Researcher: The target is a SatD family protein from Halomonadaceae, with this sequence: MTDRLLGVLTGDVVGSRRITDRQRLDEALDTTLALLERHFGAHVDRYRGDGFQVALRAPGEAMTAAVLARAALLRYSPSRRDVWDARIAVGIGYGHLPEAPHIASADGDAFVRSGQALDRLSESDERLALVLPQPDDDLALLTRFADVILQGWTHNAAEVVYWQLRHPETQQALATRLGRAQSTIHQRLSAARWPLIQDYLAHVGERLNALMETMR

The starting design is a 70-residue minibinder: SNIITPEKLKELYEIIMEDARRRNREKMAALAASSEGSSEAMERLEAAAEAQEAELRELYRRLLRLMFGL

Predicted complex (target, then binder):
Amino acid sequence: MTDRLLGVLTGDVVGSRRITDRQRLDEALDTTLALLERHFGAHVDRYRGDGFQVALRAPGEAMTAAVLARAALLRYSPSRRDVWDARIAVGIGYGHLPEAPHIASADGDAFVRSGQALDRLSESDERLALVLPQPDDDLALLTRFADVILQGWTHNAAEVVYWQLRHPETQQALATRLGRAQSTIHQRLSAARWPLIQDYLAHVGERLNALMETMR
Amino acid sequence: SNIITPEKLKELYEIIMEDARRRNREKMAALAASSEGSSEAMERLEAAAEAQEAELRELYRRLLRLMFGL
Repeated sequence: MTDRLLGVLTGDVVGSRRITDRQRLDEALDTTLALLERHFGAHVDRYRGDGFQVALRAPGEAMTAAVLARAALLRYSPSRRDVWDARIAVGIGYGHLPEAPHIASADGDAFVRSGQALDRLSESDERLALVLPQPDDDLALLTRFADVILQGWTHNAAEVVYWQLRHPETQQALATRLGRAQSTIHQRLSAARWPLIQDYLAHVGERLNALMETMR
Repeated sequence: SNIITPEKLKELYEIIMEDARRRNREKMAALAASSEGSSEAMERLEAAAEAQEAELRELYRRLLRLMFGL
């Protein structure tokens, strides 16, 4: 059994006590986790109702998975007034994943680190964190800035980001998919600040890939 | 390779700061229109807005130092 460097998302639904349509929320969360499993080859699990963990064997993609999960929940929200979102802490570290699809027997530093970071998020108004084996203050601060943008997303902004992350394509192709004018897609991606979020995700991925090179 | 340049970081900071200012203006307008708007409540909201802006500015300056030595 060999530990490997993992990216682990530990999260929960923001304000779940106030959400009255629990069945639709459960379906949305299950759909989101299934998407992450398929798209990233991730191991996923739910616990304690709306709590969840997602483990990726490619740590450089972990923040992309977190952003996709939040975009998905925002997209599935029932109205502009009833917004579904999650707090997600991403922990990077060594750990072990069983061959079975369940995380239940998974362990390691990445799981502990992400769980402790979620506890801290729950005591703040922040909804996104990235925690590395050695403190990295610039990535942590960049992540706080990115989170401010994500918390400002409308349903429409989240939807176009969701598709760009899930199925990258030209804005014209996305417009066709959504039955909208291309100018509408452009406006929604601009409102989401998608180019800056895209650069943030690429930067994090590059930094995490460089970390993996130094840790072997 | 440096995907986040000083110019991109400044753009990110300006977007975040403008969003914070807009949200604070909306909060102040809503309080002023409500029956709960008092001069003391308005002063507290203004002080909170100023504190948030100062925090964002300091975070930006820390990022410049950490990422670029500036």

Modeller: All the structures and binding effects discussed here are computed predictions, not measurements.

Researcher: In the binder's first helix, I15 rests against target R193. Would I15L strengthen the binder's grip?

Modeller: No, it weakens the predicted grip, and the variant has no reliable bound pose. Leucine is the same size as isoleucine but branches farther from the backbone, so shape may matter here. The starting design remains the running best.

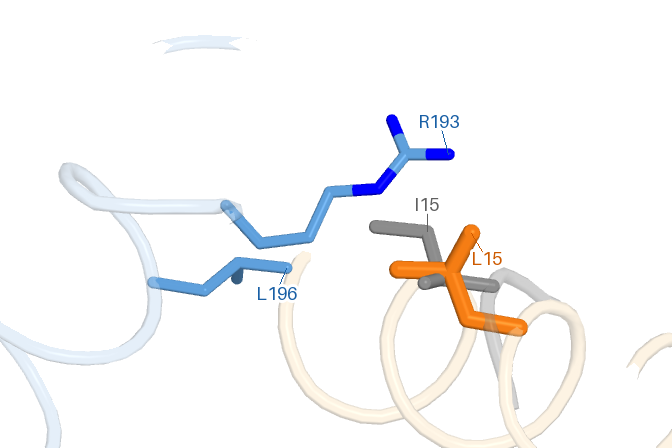
Binder change I15L is shown near target R193 and L196, with the old side chain gray, the new one orange and the target's residues blue. These views use one predicted model apiece and draw its polar contacts as dashes; a bond that most other predictions lack is treated as absent in the text.

Researcher: In the binder's second helix, E55 forms a salt bridge with target R144, Y60 grazes target F145, and L66 lies against target D137 and D138. Suppose E55R/Y60F/L66I were present. Would this be a poorer binder?

Modeller: Yes, a poorer one is predicted, with no dependable placement on the target. E55R puts a positive charge where its partner was an arginine, which could explain the loss, but the three changes cannot be separated. None is kept.

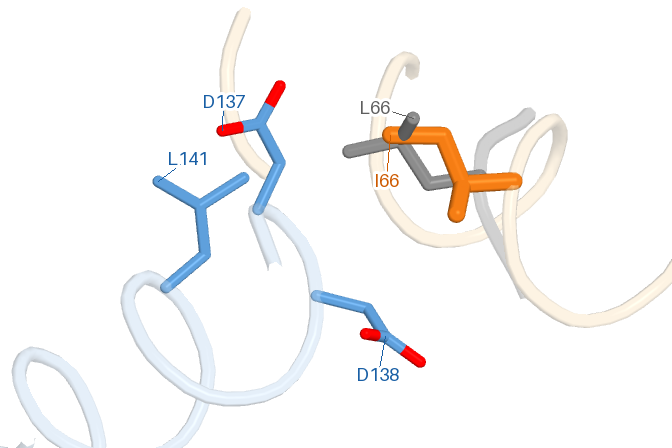
Binder change L66I is shown with target D137, D138 and L141.

Researcher: Binder I15 touches target R193, and R23, farther along the first helix, skims target V148, Q151 and G152. Binder L59, in the second helix, sits against target L141, R144 and F145. Is it true that I15R/R23Q/L59I would leave binding unaffected?

Modeller: No, predicted binding rises sharply, and this becomes the running best. Binder R15 lies against target R193 and L196, Q23 hydrogen-bonds to the backbone of target V148 and touches G152, and I59 retains target L141 and F145. Binder E18 gains a salt bridge to target R193, which may offset having two arginines close together.

Nearby packing shifts too: binder L12 trades target I149 for L196, binder I16 picks up I149, and binder L9 eases off target F145. No single change can take the credit.

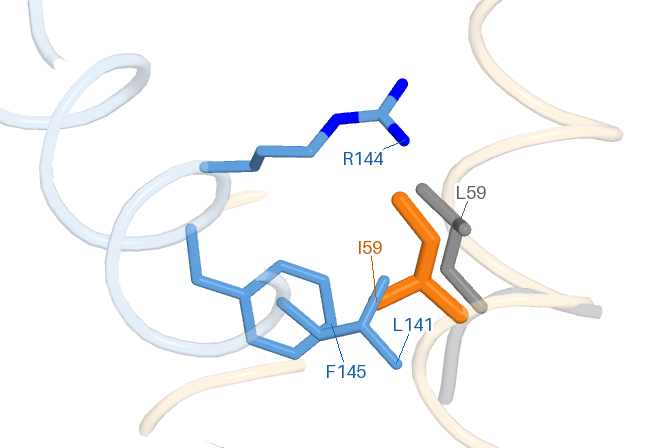
Binder change L59I is shown with target L141, R144 and F145.

Researcher: I4, in the binder's opening loop, contacts target D199 and H203. Binder R15 meets target R193 and L196, and L56, in the second helix, meets target F145. After I4M/R15M/L56K, does the binder attach better?

Modeller: No, it is predicted to attach far less well, so the running best stands. Both methionines keep their predecessors' partners, but binder K56 only brushes target F145 and V148. Binder Q23 loses its hydrogen bond, and target I149 passes from binder I16 back to L12. Lysine probably suits this nonpolar patch poorly, though the other changes may contribute.

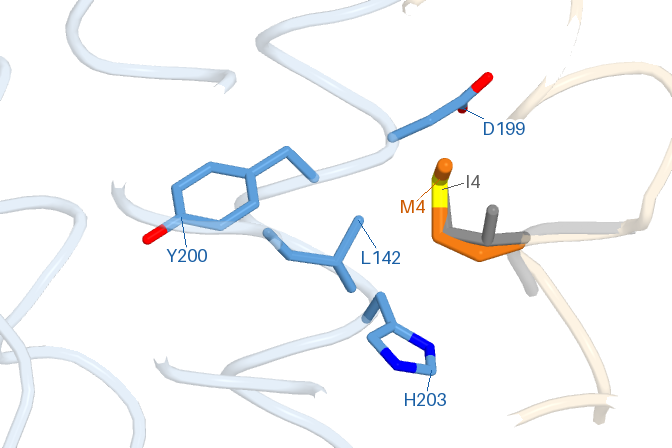
Binder change I4M is shown with target L142, D199, Y200 and H203.

Researcher: Binder R15 touches target L196 and sits close to the like charge of target R193. Does R15Y alone strengthen or weaken the complex?

Modeller: It greatly weakens the modelled complex, and R15 stays. The tyrosine contacts target I149 and R193, and binder L9 regains target F145. However, binder E18 and D19 lose their salt bridges to R193, and Q23 loses its hydrogen bond. The bulky ring seems to disturb these polar contacts, outweighing any relief from charge repulsion.

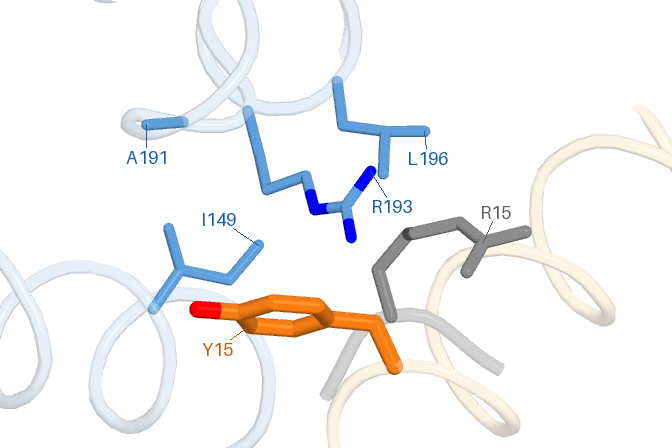
Binder change R15Y is shown with target I149, A191, R193 and L196.

Researcher: In the binder's opening loop, I3 nestles against target D199, A202, H203 and E206. Would I3N strengthen the grip?

Modeller: No, the predicted grip is much weaker, and the change is dropped. N3 makes only glancing contact with target E206, and neighbouring binder I4 loses target D199. Although this target surface is largely polar, its side chains also offer carbon atoms for packing, which isoleucine probably covers better than asparagine.

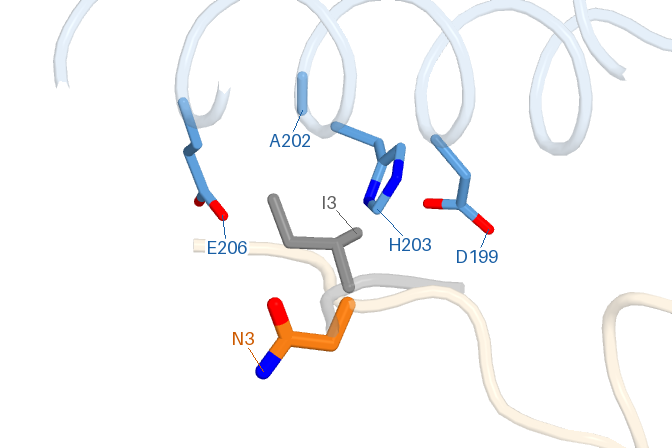
Binder change I3N is shown with target D199, A202, H203 and E206.

Researcher: Binder I3 covers that same patch. L12, in the first helix, touches target F145 and L196, while L63, in the second, touches target D138, L141, L142 and F145. Suppose I3R/L12I/L63K were present. Would the binder be poorer?

Modeller: Yes, far poorer in the prediction, so the variant is set aside. No trustworthy pose emerges. Burying lysine among the target's leucines and phenylalanine is a plausible cost, but it cannot be disentangled from the other two changes.

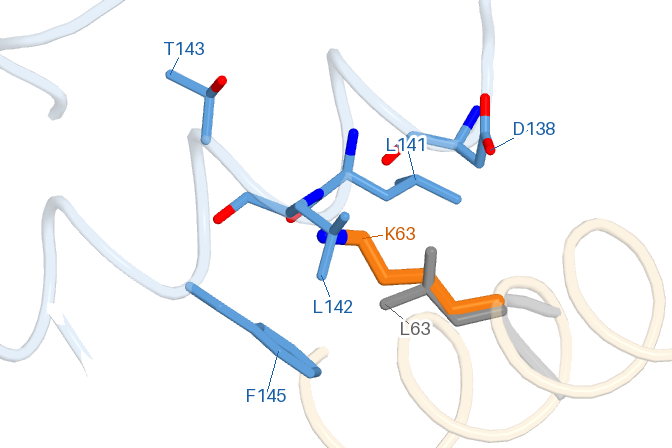
Binder change L63K is overlaid on the earlier design's pose, with target D138, L141, L142, T143 and F145.

Researcher: Near the end of the binder's second helix, L66 leans on target D137 and D138. Is it true that L66E would leave binding unaffected?

Modeller: No, computed binding drops steeply, and the bound arrangement becomes uncertain. Glutamate would bring a negative charge up to two aspartates, so repulsion is a likely cause. L66 stays.

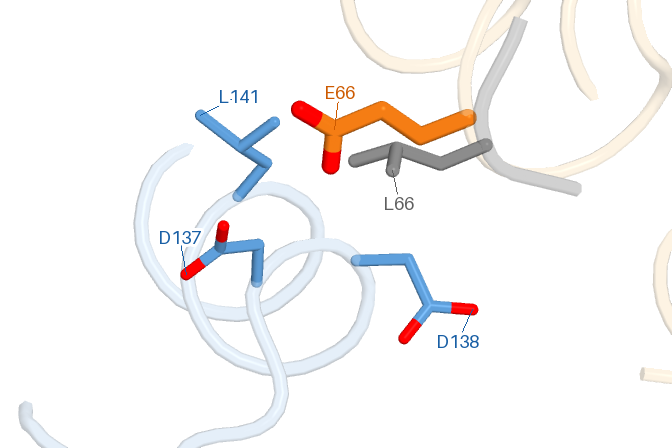
Binder change L66E is shown with target D137, D138 and L141.

Researcher: E11, in the binder's first helix, rests on target L196. After E11I, does the binder attach better than before?

Modeller: Yes, it is predicted to attach better, and E11I joins the running best. I11 still touches target L196, while binder I4 gains contact with target L142. A nonpolar side chain is probably a better neighbour for leucine than glutamate, whose charge is costly to shield from water.

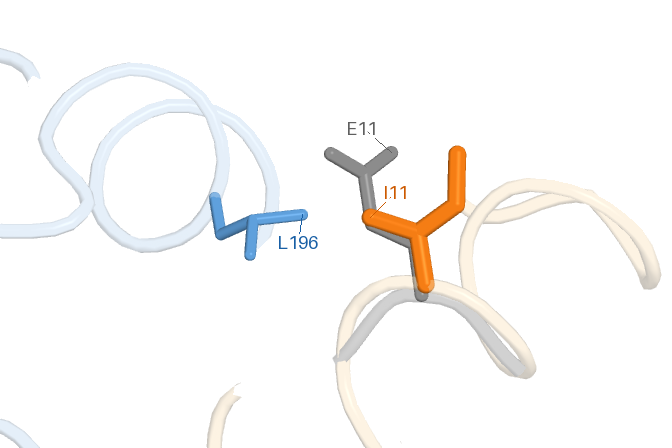
Binder change E11I is shown with target L196.

Researcher: Binder L9, in the first helix, lightly touches target L142 and F145. In the second, Q52 just reaches target V148, and L66 contacts target D137 and D138. Does L9T/Q52V/L66H strengthen or weaken the complex?

Modeller: It weakens the predicted complex severely and leaves no convincing pose, so nothing carries forward. Threonine and valine favor helices less than the residues they replace, and histidine may fit less well than leucine. Any of these could be responsible.

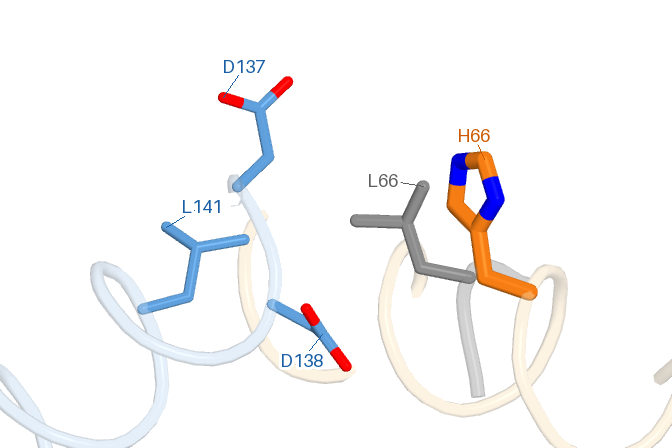
Binder change L66H is overlaid on the earlier design's pose, with target D137, D138 and L141.

Researcher: E18, in the binder's first helix, makes a salt bridge with target R193. Would E18D strengthen the grip?

Modeller: No, the modelled grip weakens greatly, and E18 is retained. D18 has no consistent contact with the target. Aspartate keeps the charge but is one carbon shorter, so it apparently falls short of the arginine in this design.

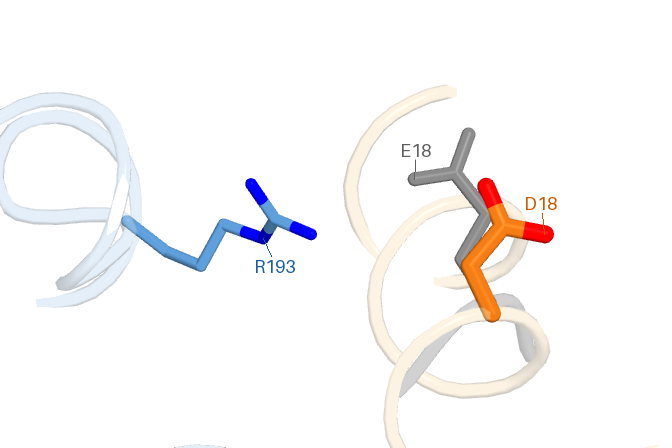
Binder change E18D is shown with target R193.

Researcher: Back in the binder's loop, I3 contacts target D199, A202, H203 and E206. Suppose I3P were present. Would that make a poorer binder?

Modeller: Yes, a much poorer one is expected, so I3 stays. Proline keeps target A202 and H203 but gives up D199 and E206. Its compact ring also restricts the backbone. Together with I3N, this suggests that the position needs reach as well as nonpolar character.

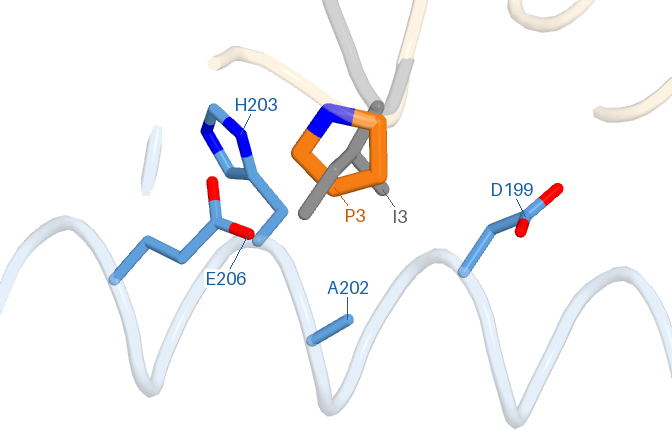
Binder change I3P is shown with target D199, A202, H203 and E206.

Researcher: L12, in the binder's first helix, sits against target F145 and L196. Is it true that L12E would leave binding unaffected?

Modeller: No, predicted binding falls a long way, and the binder cannot be placed with confidence. The change would probably bury a charge against two hydrophobic side chains. The running best keeps L12.

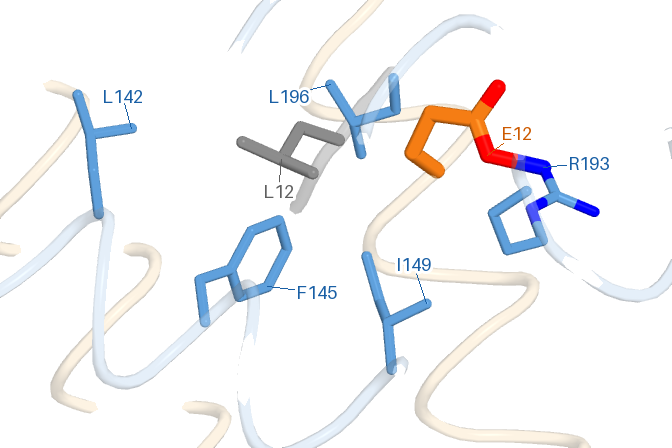
Binder change L12E is shown with target L142, F145, I149, R193 and L196.

Researcher: Binder loop residue I4 now touches target L142, D199 and H203. After I4S, does the binder attach better?

Modeller: No, it attaches far less well in the prediction, with no settled pose. Small, polar serine probably cannot fill the space that isoleucine occupies between those target residues. I4 is kept.

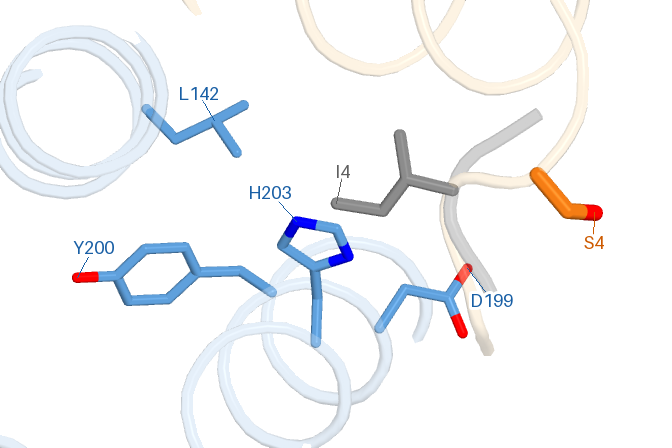
Binder change I4S is overlaid on the earlier design's pose, with target L142, D199, Y200 and H203.

Researcher: I16, in the binder's first helix, presses against target F145, V148 and I149. Does I16V strengthen or weaken the complex?

Modeller: It strengthens the modelled complex and enters the running best. V16 keeps the same partners, and binder I59 gains contact with target R144. The smaller side chain may let the helices settle more comfortably on the target, though the contacts alone do not establish that.

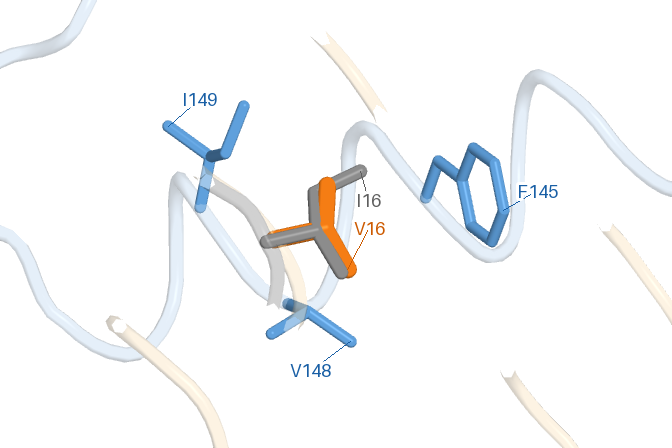
Binder change I16V is shown with target F145, V148 and I149.

Researcher: With V16 in place, binder E18 still forms its salt bridge to target R193. Would E18D strengthen the grip in this setting?

Modeller: No, predicted binding stays roughly where it was, and the running best keeps E18. D18 only grazes target R193, but binder R22 also no longer sits near that like charge. Reduced repulsion might compensate for the lost bridge, although the contacts do not fully explain why the same change costs so much more alongside I16.

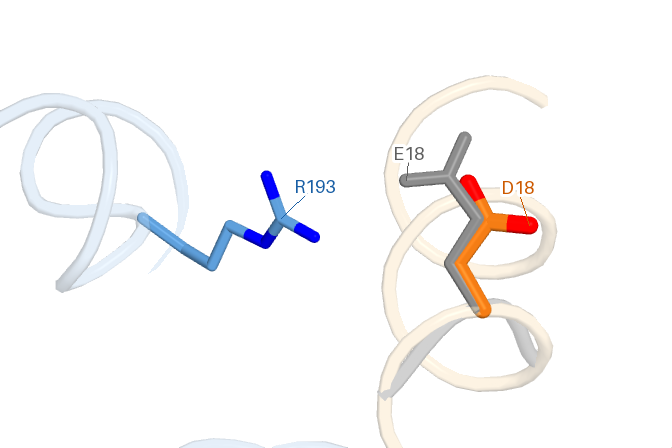
Binder change E18D is shown with target R193.

Researcher: Which design is best overall?

Modeller: The one carrying E11I/I15R/I16V/R23Q/L59I. It is predicted to bind far better than the start, with a confidently modelled interface: SNIITPEKLKILYERVMEDARRQNREKMAALAASSEGSSEAMERLEAAAEAQEAELREIYRRLLRLMFGL

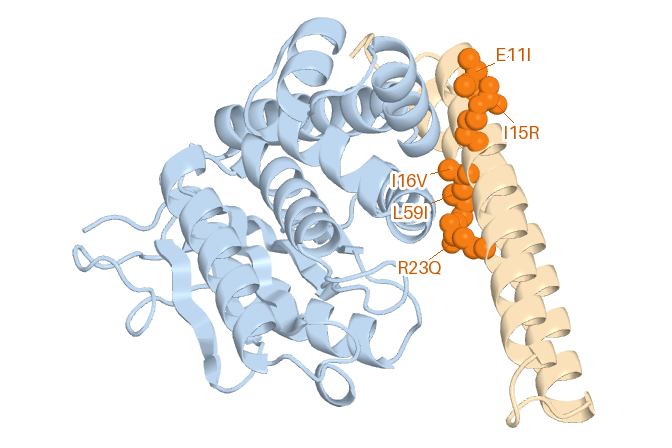
The whole final complex is shown with the target pale blue, the binder pale orange and the side chains that differ from the start as orange spheres.

Researcher: What does this target want from a binder?

Modeller: The predictions favor a nonpolar face over target L141, L142, F145, V148, I149 and L196, supplied mainly by binder I11, L12, V16, L56, I59, L63 and M67. Isoleucine is preferred to glutamate at 11, and valine to isoleucine at 16. They also favor isoleucines at binder positions 3 and 4, beside target D199 and H203.

Polar contacts ring this face, though most are not tested singly. Binder K8 pairs with target D199, E55 with target R144, R62 with target D137, and E18 and D19 with target R193, while binder Q23 hydrogen-bonds to the backbone of target V148. At binder position 15, arginine fares much better than tyrosine despite the nearby positive charge.

The predictions argue against asparagine or proline at binder position 3, serine at 4, and glutamate at 12 or 66. Lysine at 56 or 63 is suspect, but appears only in combined changes. Glutamate is the safer choice at 18, since the cost of shortening it depends on the surrounding design.